Designing a nanobody against a DUF5655 domain

How does a binder grip a surface where charged and oily side chains sit side by side? Burying hydrocarbon is favorable, but taking water away from a charge is costly unless a partner replaces it. That is the problem posed by this DUF5655 domain-containing protein from unclassified Candidatus Peregrinibacteria. Every structure and outcome here is computed, and none rests on a binding measurement.

Target: MILICRSILKKELNPLKDYFSMEVVIESILKAQKGLGEEIKGSPMKNSKLVKVYLTGKRCAVRVVHLLLVNKNHWIPLVLRLKKDKQVGENISIHNPAFKKLLEKNIDLVLEDLKNGDYKSLSLL

Starting nanobody: QVQLQESGGGLVQPGGSLRLSCAASGTIPKDDILGWYRQAPGKERELVASIYGNTQRVYAESVEGRFTISRDNVKNTLYLQMNSLKPEDTAMYYCRDGKSGSWGQGTQVTVSS

Computed backbone of the complex, before any changes:
């Protein structure tokens, strides 16, 4: 299951709509399921993983980080950035303070959206 | 740049079926992701289904089990088989090439008794 949270759509995807689309997000999840993503250790949620995927978008390299809820196999897009983003896109790591702050804010948004049912669900297969 | 042309829309009764086609002007790589979207009046365009590599399919939960996405790489054509149609499926349907970001012009599907 892919869960597209409303807050993530508004904050992360919509500002970048000229560079990549929902198809790029879906492709990144499909690649992560095949083991082509890299786990970022230190997920702040129990029974979850952070998985980053590097892709080429329309005109630029893109970076996507997903939250995987392991028990339910739910994939939740969490961070979407261009590689050119100087604060985050060049360094997707918990050791980058800008990324860490963004990650924590976006996890809080996801948790609120999940609680309120403010997401769209996509079935895999 | 790939150009896309949708066809196969029309008026159909609830419970009916339609098959949409999207013809591409050039070869679409097999590792490209293709999608069908729809937009009802007054609503935002939403993803209906996507296909990657002829084998991996993603569906909106509202159409899962009723709609089937497929592609024919020889004809460079994307298909959407729509079964058990409901009035809420009424919308303009668009195909999209994920790599180029190209959209077709759309084909209208109207489900009404």
């Amino acid at each position: 299951m892919i869960l597209i949270c409303r807050s993530i759509l508004k904050k992360e995807l919509n500002p970048l709509k000229d560079y990549f689309s929902m198809e790029v997000v879906i492709e990144s999840i499909l690649k992560a399921q095949k083991g082509l993503g890299e786990e970022i250790k230190g997920s702040p949620m129990k029974n979850s993983k952070l998985v980053k995927v590097y892709l080429t978008g329309k005109r630029c390299a893109v970076r996507v980080v997903h939250l995987l809820l392991v028990n339910k196999n739910h994939w939740i897009p969490l961070v979407l950035r261009l590689k050119k983003d100087k604060q985050v896109g060049e360094n997707i790591s918990i050791h980058n303070p800008a990324f860490k702050k963004l990650l924590e804010k976006n996890i809080d948004l996801v948790l609120e959206d999940l609680k309120n049912g403010d997401y769209k669900s996509l079935s895999l297969l | 740049q790939v150009q896309l042309q949708e066809s196969g829309g029309g008026l159909v009764q609830p419970g009916g079926s339609l098959r949409l086609s999207c013809a591409a002007s050039g070869t679409i790589p097999k590792d490209d992701i293709l999608g069908w979207y729809r937009q009802a009046p007054g609503k935002e365009r939403e993803l209906v289904a996507s296909i990657y590599g002829n084998t991996q399919r993603v569906y909106a939960e509202s159409v899962e089990g009723r709609f089937t996405i497929s592609r024919d790489n020889v004809k460079n054509t994307l298909y959407l088989q729509m079964n058990s149609l409901k009035p809420e499926d009424t919308a303009m349907y668009y195909c999209r090439d994920g790599k180029s970001g190209s959209w077709g012009q759309g084909t209208q599907v109207t489900v009404s008794s």

Residues are numbered sequentially along each chain, without antibody-specific numbering. At the start, binder R57, Y59 and E61 form backbone hydrogen bonds along the target's C-terminal strand and tail. Binder Y37 and R96 engage E23 on a target helix, and binder E46 pairs with target K120. Each round alters the nanobody and is compared with the working design, the best so far.

Round 1. Q: What does Y59H do in CDR2? A: Affinity is expected to stay about level, so the change is set aside. Histidine keeps the backbone hydrogen bond to target S123, which needs no particular side chain. Packing on target L125 is lost, while binder V58 gains target I2.

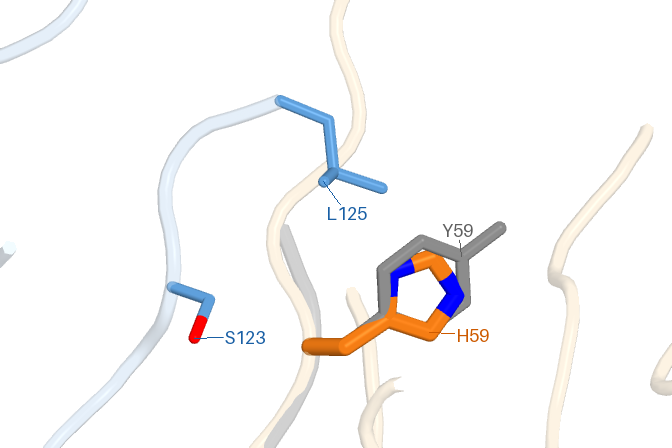
Y59H beside target S123 and L125, with the old side chain gray, the new one orange and target residues blue. In every panel, a dashed line is a polar contact in that particular model; some don't hold up in repeat predictions, and the text doesn't count them.

Round 2. Q: Does S100T matter in CDR3? A: No real shift in stability is predicted, and serine stays. It only grazes target K58, and threonine finds no lasting partner, although binder V58 picks up target L30.

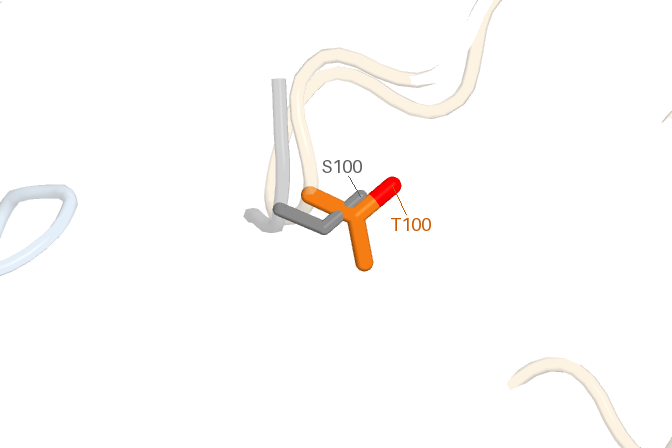
S100T, with no target residue near enough to draw.

Round 3. Q: What about G101L, one position along? A: This change is expected to enhance affinity greatly and enters the working design. Glycine makes no steady contact, whereas leucine packs against target loop residues D18, Y19, S21 and K58. Binder G98 also gains a backbone hydrogen bond to target S21, and binder K99 gains a salt bridge to target E27 and a hydrogen bond to the target T56 backbone. Leucine probably anchors CDR3, positioning its neighbors.

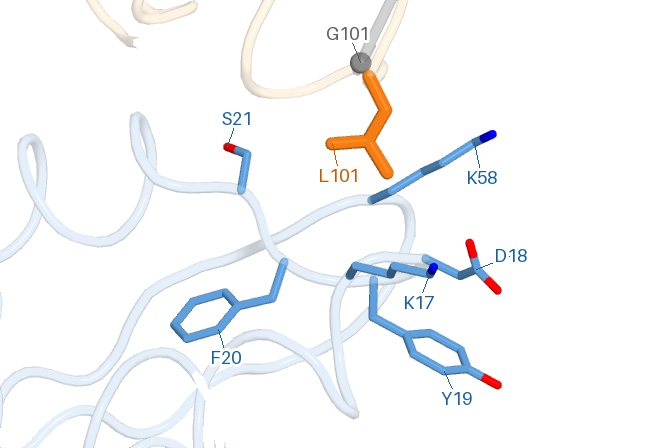
G101L with target residues 17 to 21 and K58.

Round 4. Q: How does Y59H fare with L101 present? A: Now it is predicted to stabilize the complex, and it is kept. The backbone bond to target S123 persists, and binder V58 again gains target I2. That gain also appeared in round 1, so the contacts do not explain the different outcome.

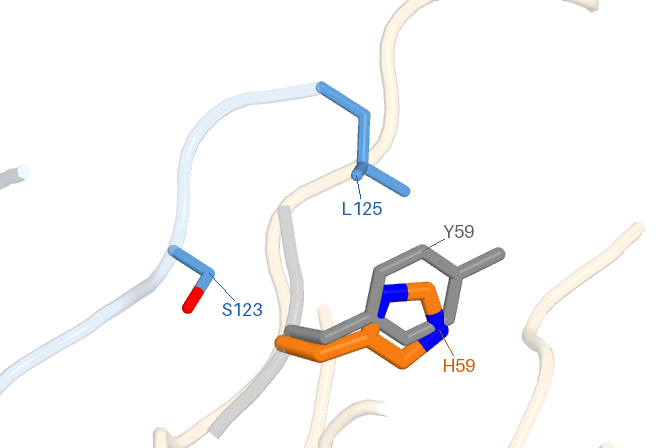
Y59H beside target S123 and L125.

Round 5. Q: What follows from Q56W/K99Q, spanning CDR2 and CDR3? A: The pair is expected to reduce affinity sharply and is dropped. No reliable binding arrangement emerges. Previously, binder Q56 rested on target L30, and binder K99 bonded to target E27 and T56. Glutamine cannot form a salt bridge and tryptophan may be too bulky, but neither change is tested alone.

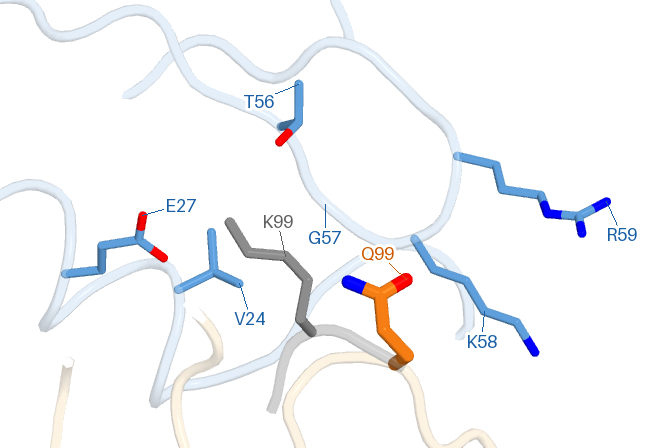
K99Q overlaid on the earlier design's pose, near target V24, E27 and residues 56 to 59.

Round 6. Q: And I33P/N54T, in CDR1 and CDR2? A: Together they are expected to enhance affinity, and both carry forward. Proline keeps isoleucine's packing on target E23 and E27 and trades I26 for V24, while binder Y52 leaves target L30. Neither residue at 54 touches the target steadily. Proline may stiffen CDR1 usefully, though the credit cannot be divided.

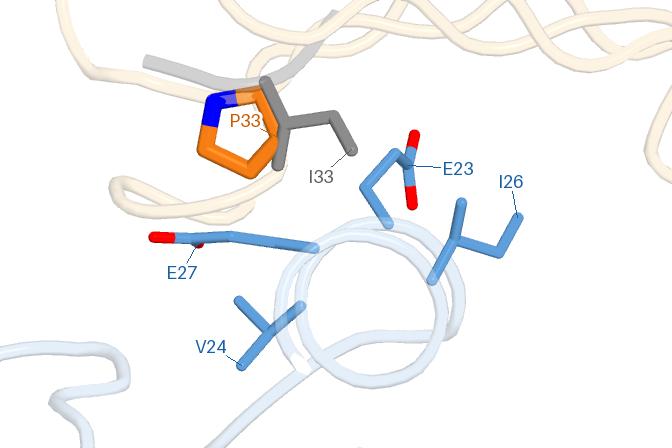
I33P with target E23, V24, I26 and E27.

Round 7. Q: What does a flexible side chain do in H59M? A: Predicted stability is essentially unchanged, so histidine remains. Both residues bond to the target S123 backbone and lie against L125. Binder Y52 gains contacts with target E23 and I26, perhaps offsetting packing lost by binder P33 and L47.

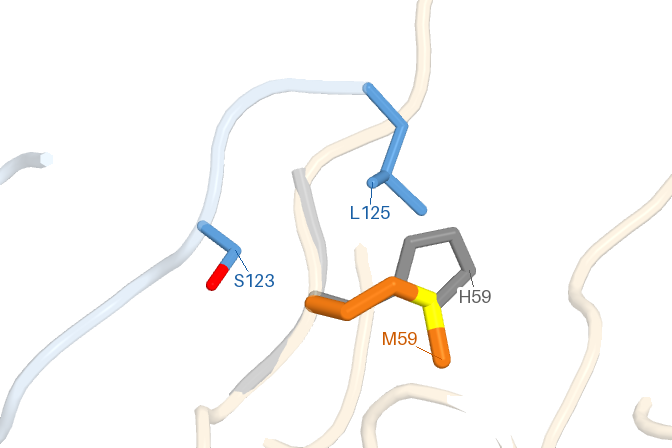
H59M beside target S123 and L125.

Round 8. Q: Does removing a hydroxyl with S100A register? A: It is expected to leave affinity much as it is, and is not adopted. A glancing contact with target K58 becomes a hydrogen bond from the binder's backbone. With serine, threonine and alanine all faring alike, this side chain seems to contribute little.

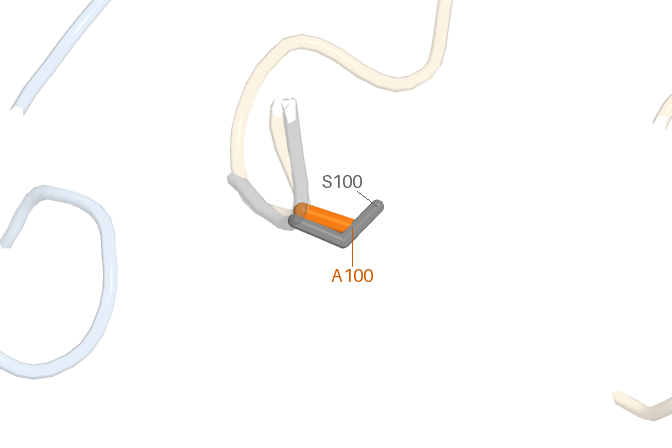
S100A, with no target residue within drawing range.

Round 9. Q: What happens when P33K puts a charge in CDR1? A: The complex is predicted to be strongly destabilized, and proline stays. Proline packs on target E23, V24 and E27, but with lysine the model settles on no trustworthy arrangement. Nearby acids evidently do not guarantee a salt bridge, and a long, charged chain may not fit here.

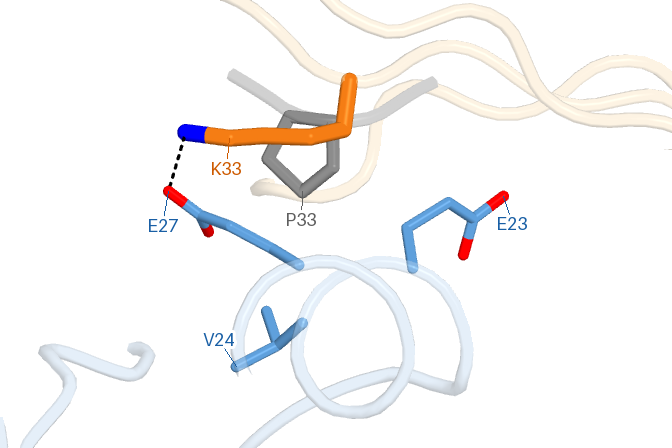
P33K with target E23, V24 and E27.

Round 10. Q: What does S50G do to CDR2? A: It is expected to reduce affinity substantially and is rejected. Serine only brushes target E23 and I26, and glycine loses even that. Binder Y52 gains helix contacts, but binder P33 loses target V24 and E27, and binder V58 loses target I2. Serine may support the shape of the binding face.

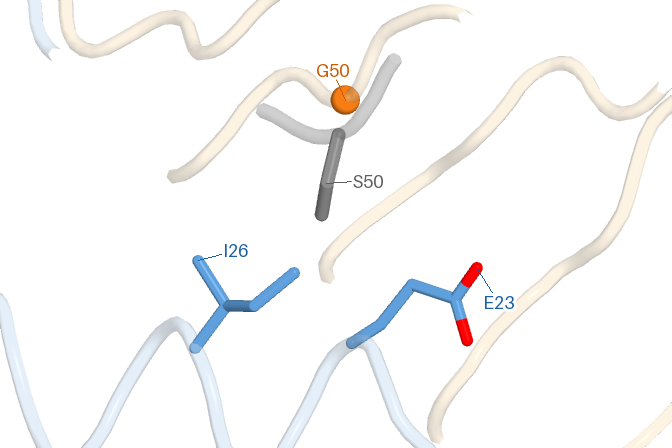
S50G near target E23 and I26.

Round 11. Q: How about two opposite charges, S50K/G98D? A: A large loss of stability is predicted, and neither is kept. No credible pose remains to compare with binder S50's light contacts or binder G98's bond to target S21. Both changes add bulk and charge near target E23, and either could be responsible.

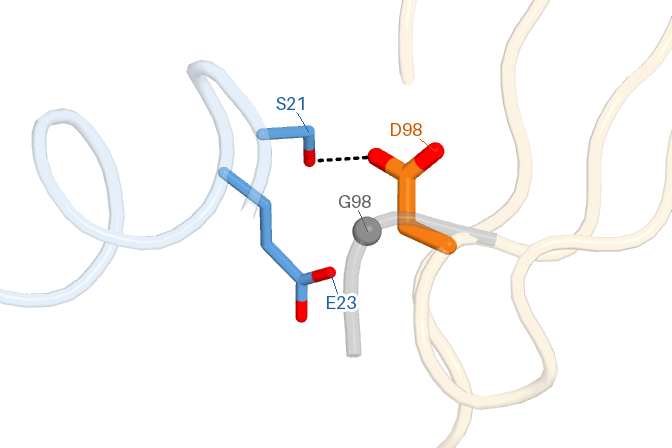
G98D near target S21 and E23.

Round 12. Q: What does G98E do on its own? A: This change is expected to reduce affinity markedly, so glycine stays. In place of the backbone bond to target S21, glutamate presses against target E23, bringing two negative charges together. Binder P33 loses its helix contacts, despite new packing by binder L47 and Y52. Repulsion and crowding are both plausible causes.

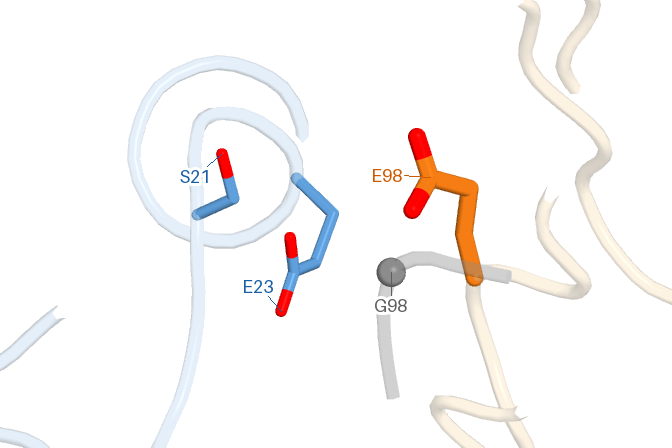
G98E near target S21 and E23.

Round 13. Q: How does L101M compare with the branched original? A: Affinity is predicted to hold steady, and leucine is retained. Leucine by now also reaches target F20. Methionine misses that residue but keeps D18, Y19, S21 and K58, suggesting that a similarly sized hydrophobic chain does the same job.

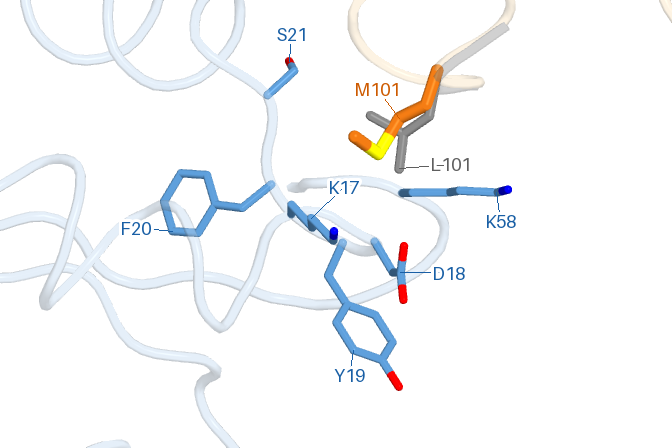
L101M with target residues 17 to 21 and K58.

Round 14. Q: What comes of P33N/L101P? A: The pair is predicted to destabilize the complex severely and is discarded. Asparagine hydrogen-bonds to target E27 but loses V24. Proline at 101 merely skims target D18, and binder R96 loses its salt bridge to target E23. Lost CDR3 anchoring is a likely contributor, though the changes are not separated.

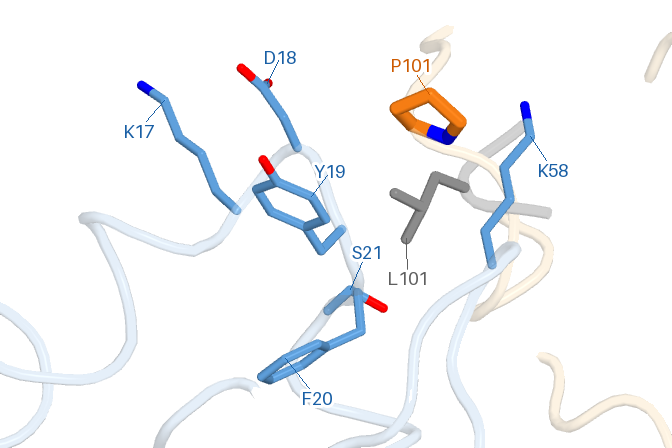
L101P with target residues 17 to 21 and K58.

Round 15. Q: What if Y52E swaps a ring for an acid? A: Expected affinity is greatly reduced, so tyrosine stays. Its ring lies against target E27 and K31. Glutamate loses K31 and sets its charge beside E27, which probably repels it. Binder E64 also loses a hydrogen bond to target S123.

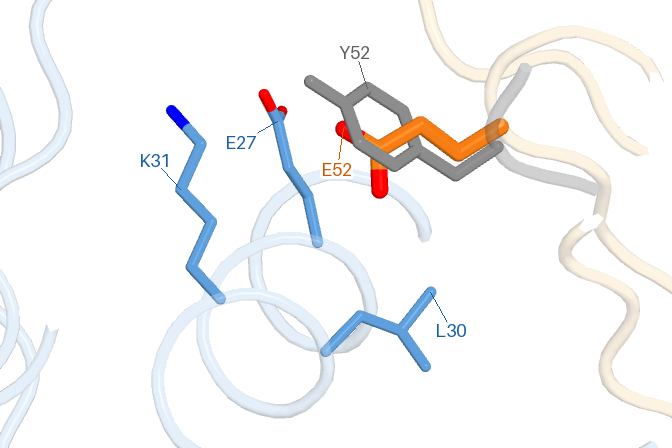
Y52E with target E27, L30 and K31.

Round 16. Q: What do two tyrosines do in H59Y/L101Y? A: They are predicted to destabilize the complex considerably and are not retained. Position 59 keeps its contacts. Y101 hydrogen-bonds to the backbone of target Y19, F20 and S21 but gives up packing on D18 and Y19, while binder P33 and V58 also lose contacts. The new bonds may not repay that loss, but reversing round 4 could contribute too.

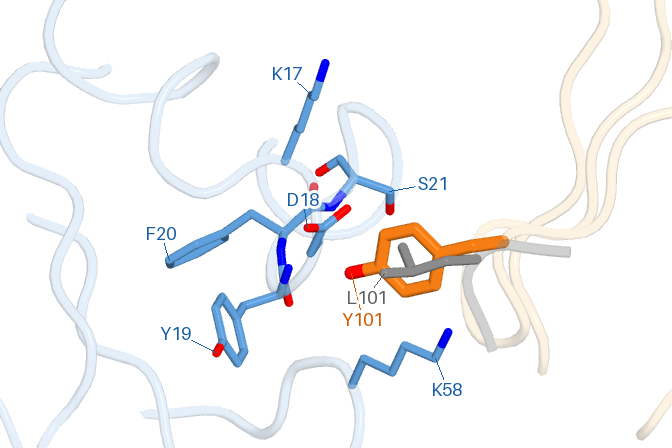
L101Y with target residues 17 to 21 and K58.

Round 17. Q: How does a positive charge fare in G98K? A: It is expected to reduce affinity heavily, and glycine remains. Where glycine bonds to target S21, lysine yields no dependable pose. Since both charge signs fare badly, lack of room or a need for glycine's backbone flexibility explains this position better than repulsion alone.

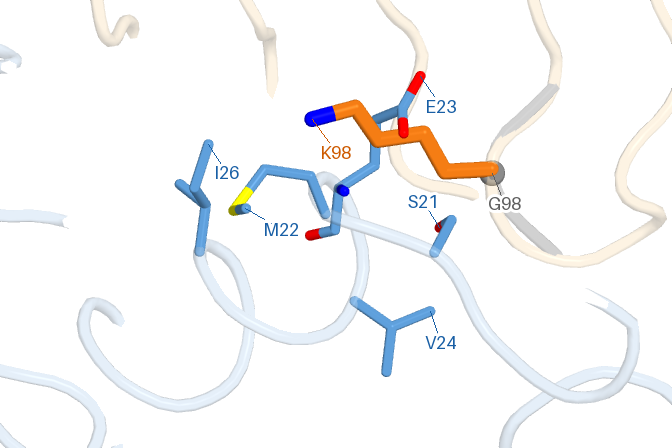
G98K overlaid on the earlier design's pose, near target residues 21 to 24 and I26.

Round 18. Q: What does trimming a side chain with L101A do? A: It is predicted to destabilize the complex, so leucine stays. Alanine reaches only D18 of the target loop. Binder R96 and G98 make new contacts with target S21, but the salt bridges from binder R96 and K99 to target E23 and E27 disappear. This supports the idea that bulk at 101 positions CDR3.

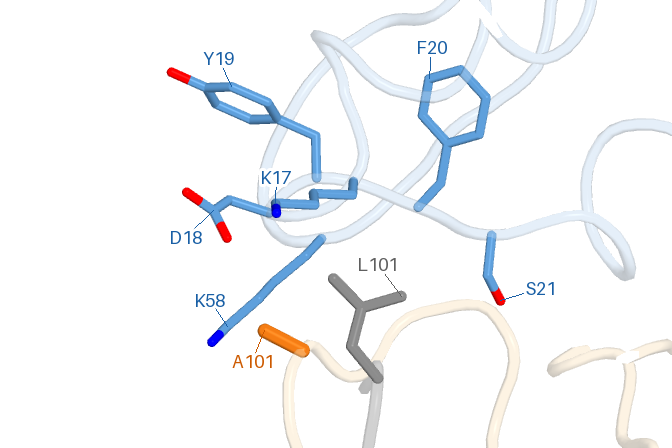
L101A with target residues 17 to 21 and K58.

The best design overall carries I33P/N54T/Y59H/G101L. Its modelled interface is confident, and it is expected to have much higher affinity than the start.

Final nanobody: QVQLQESGGGLVQPGGSLRLSCAASGTIPKDDPLGWYRQAPGKERELVASIYGTTQRVHAESVEGRFTISRDNVKNTLYLQMNSLKPEDTAMYYCRDGKSLSWGQGTQVTVSS

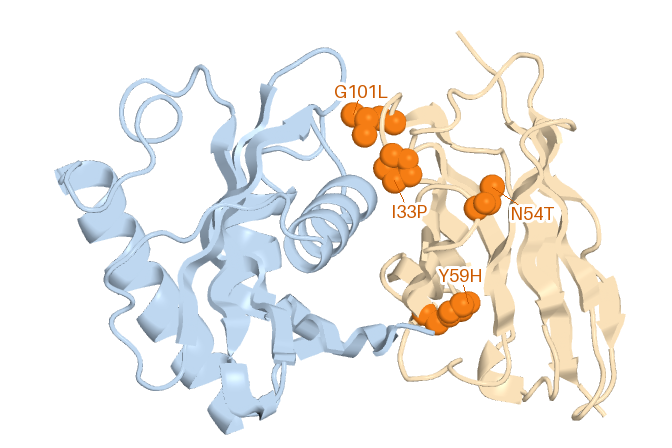
The final complex, with the target pale blue, the binder pale orange and side chains that differ from the start as orange spheres.

What, then, does this target want? The predictions favor a medium-sized hydrophobic side chain, leucine or methionine, at binder position 101, against target residues 18 to 21 and K58. On the helix, they favor binder R96 and K99 paired with target E23 and E27, a compact proline at 33 and tyrosine at 52. Along the target strand, binder positions 59 and 61 supply backbone bonds, with histidine or methionine suiting 59, while binder L47 and V58 cover target L122.

The predictions also favor keeping glycine at binder position 98 and serine at 50, whereas 100 tolerates several small residues. They argue against shrinking 101, placing acids beside target E23 or E27, and putting lysine at 33 or 98 simply because those target acids are close.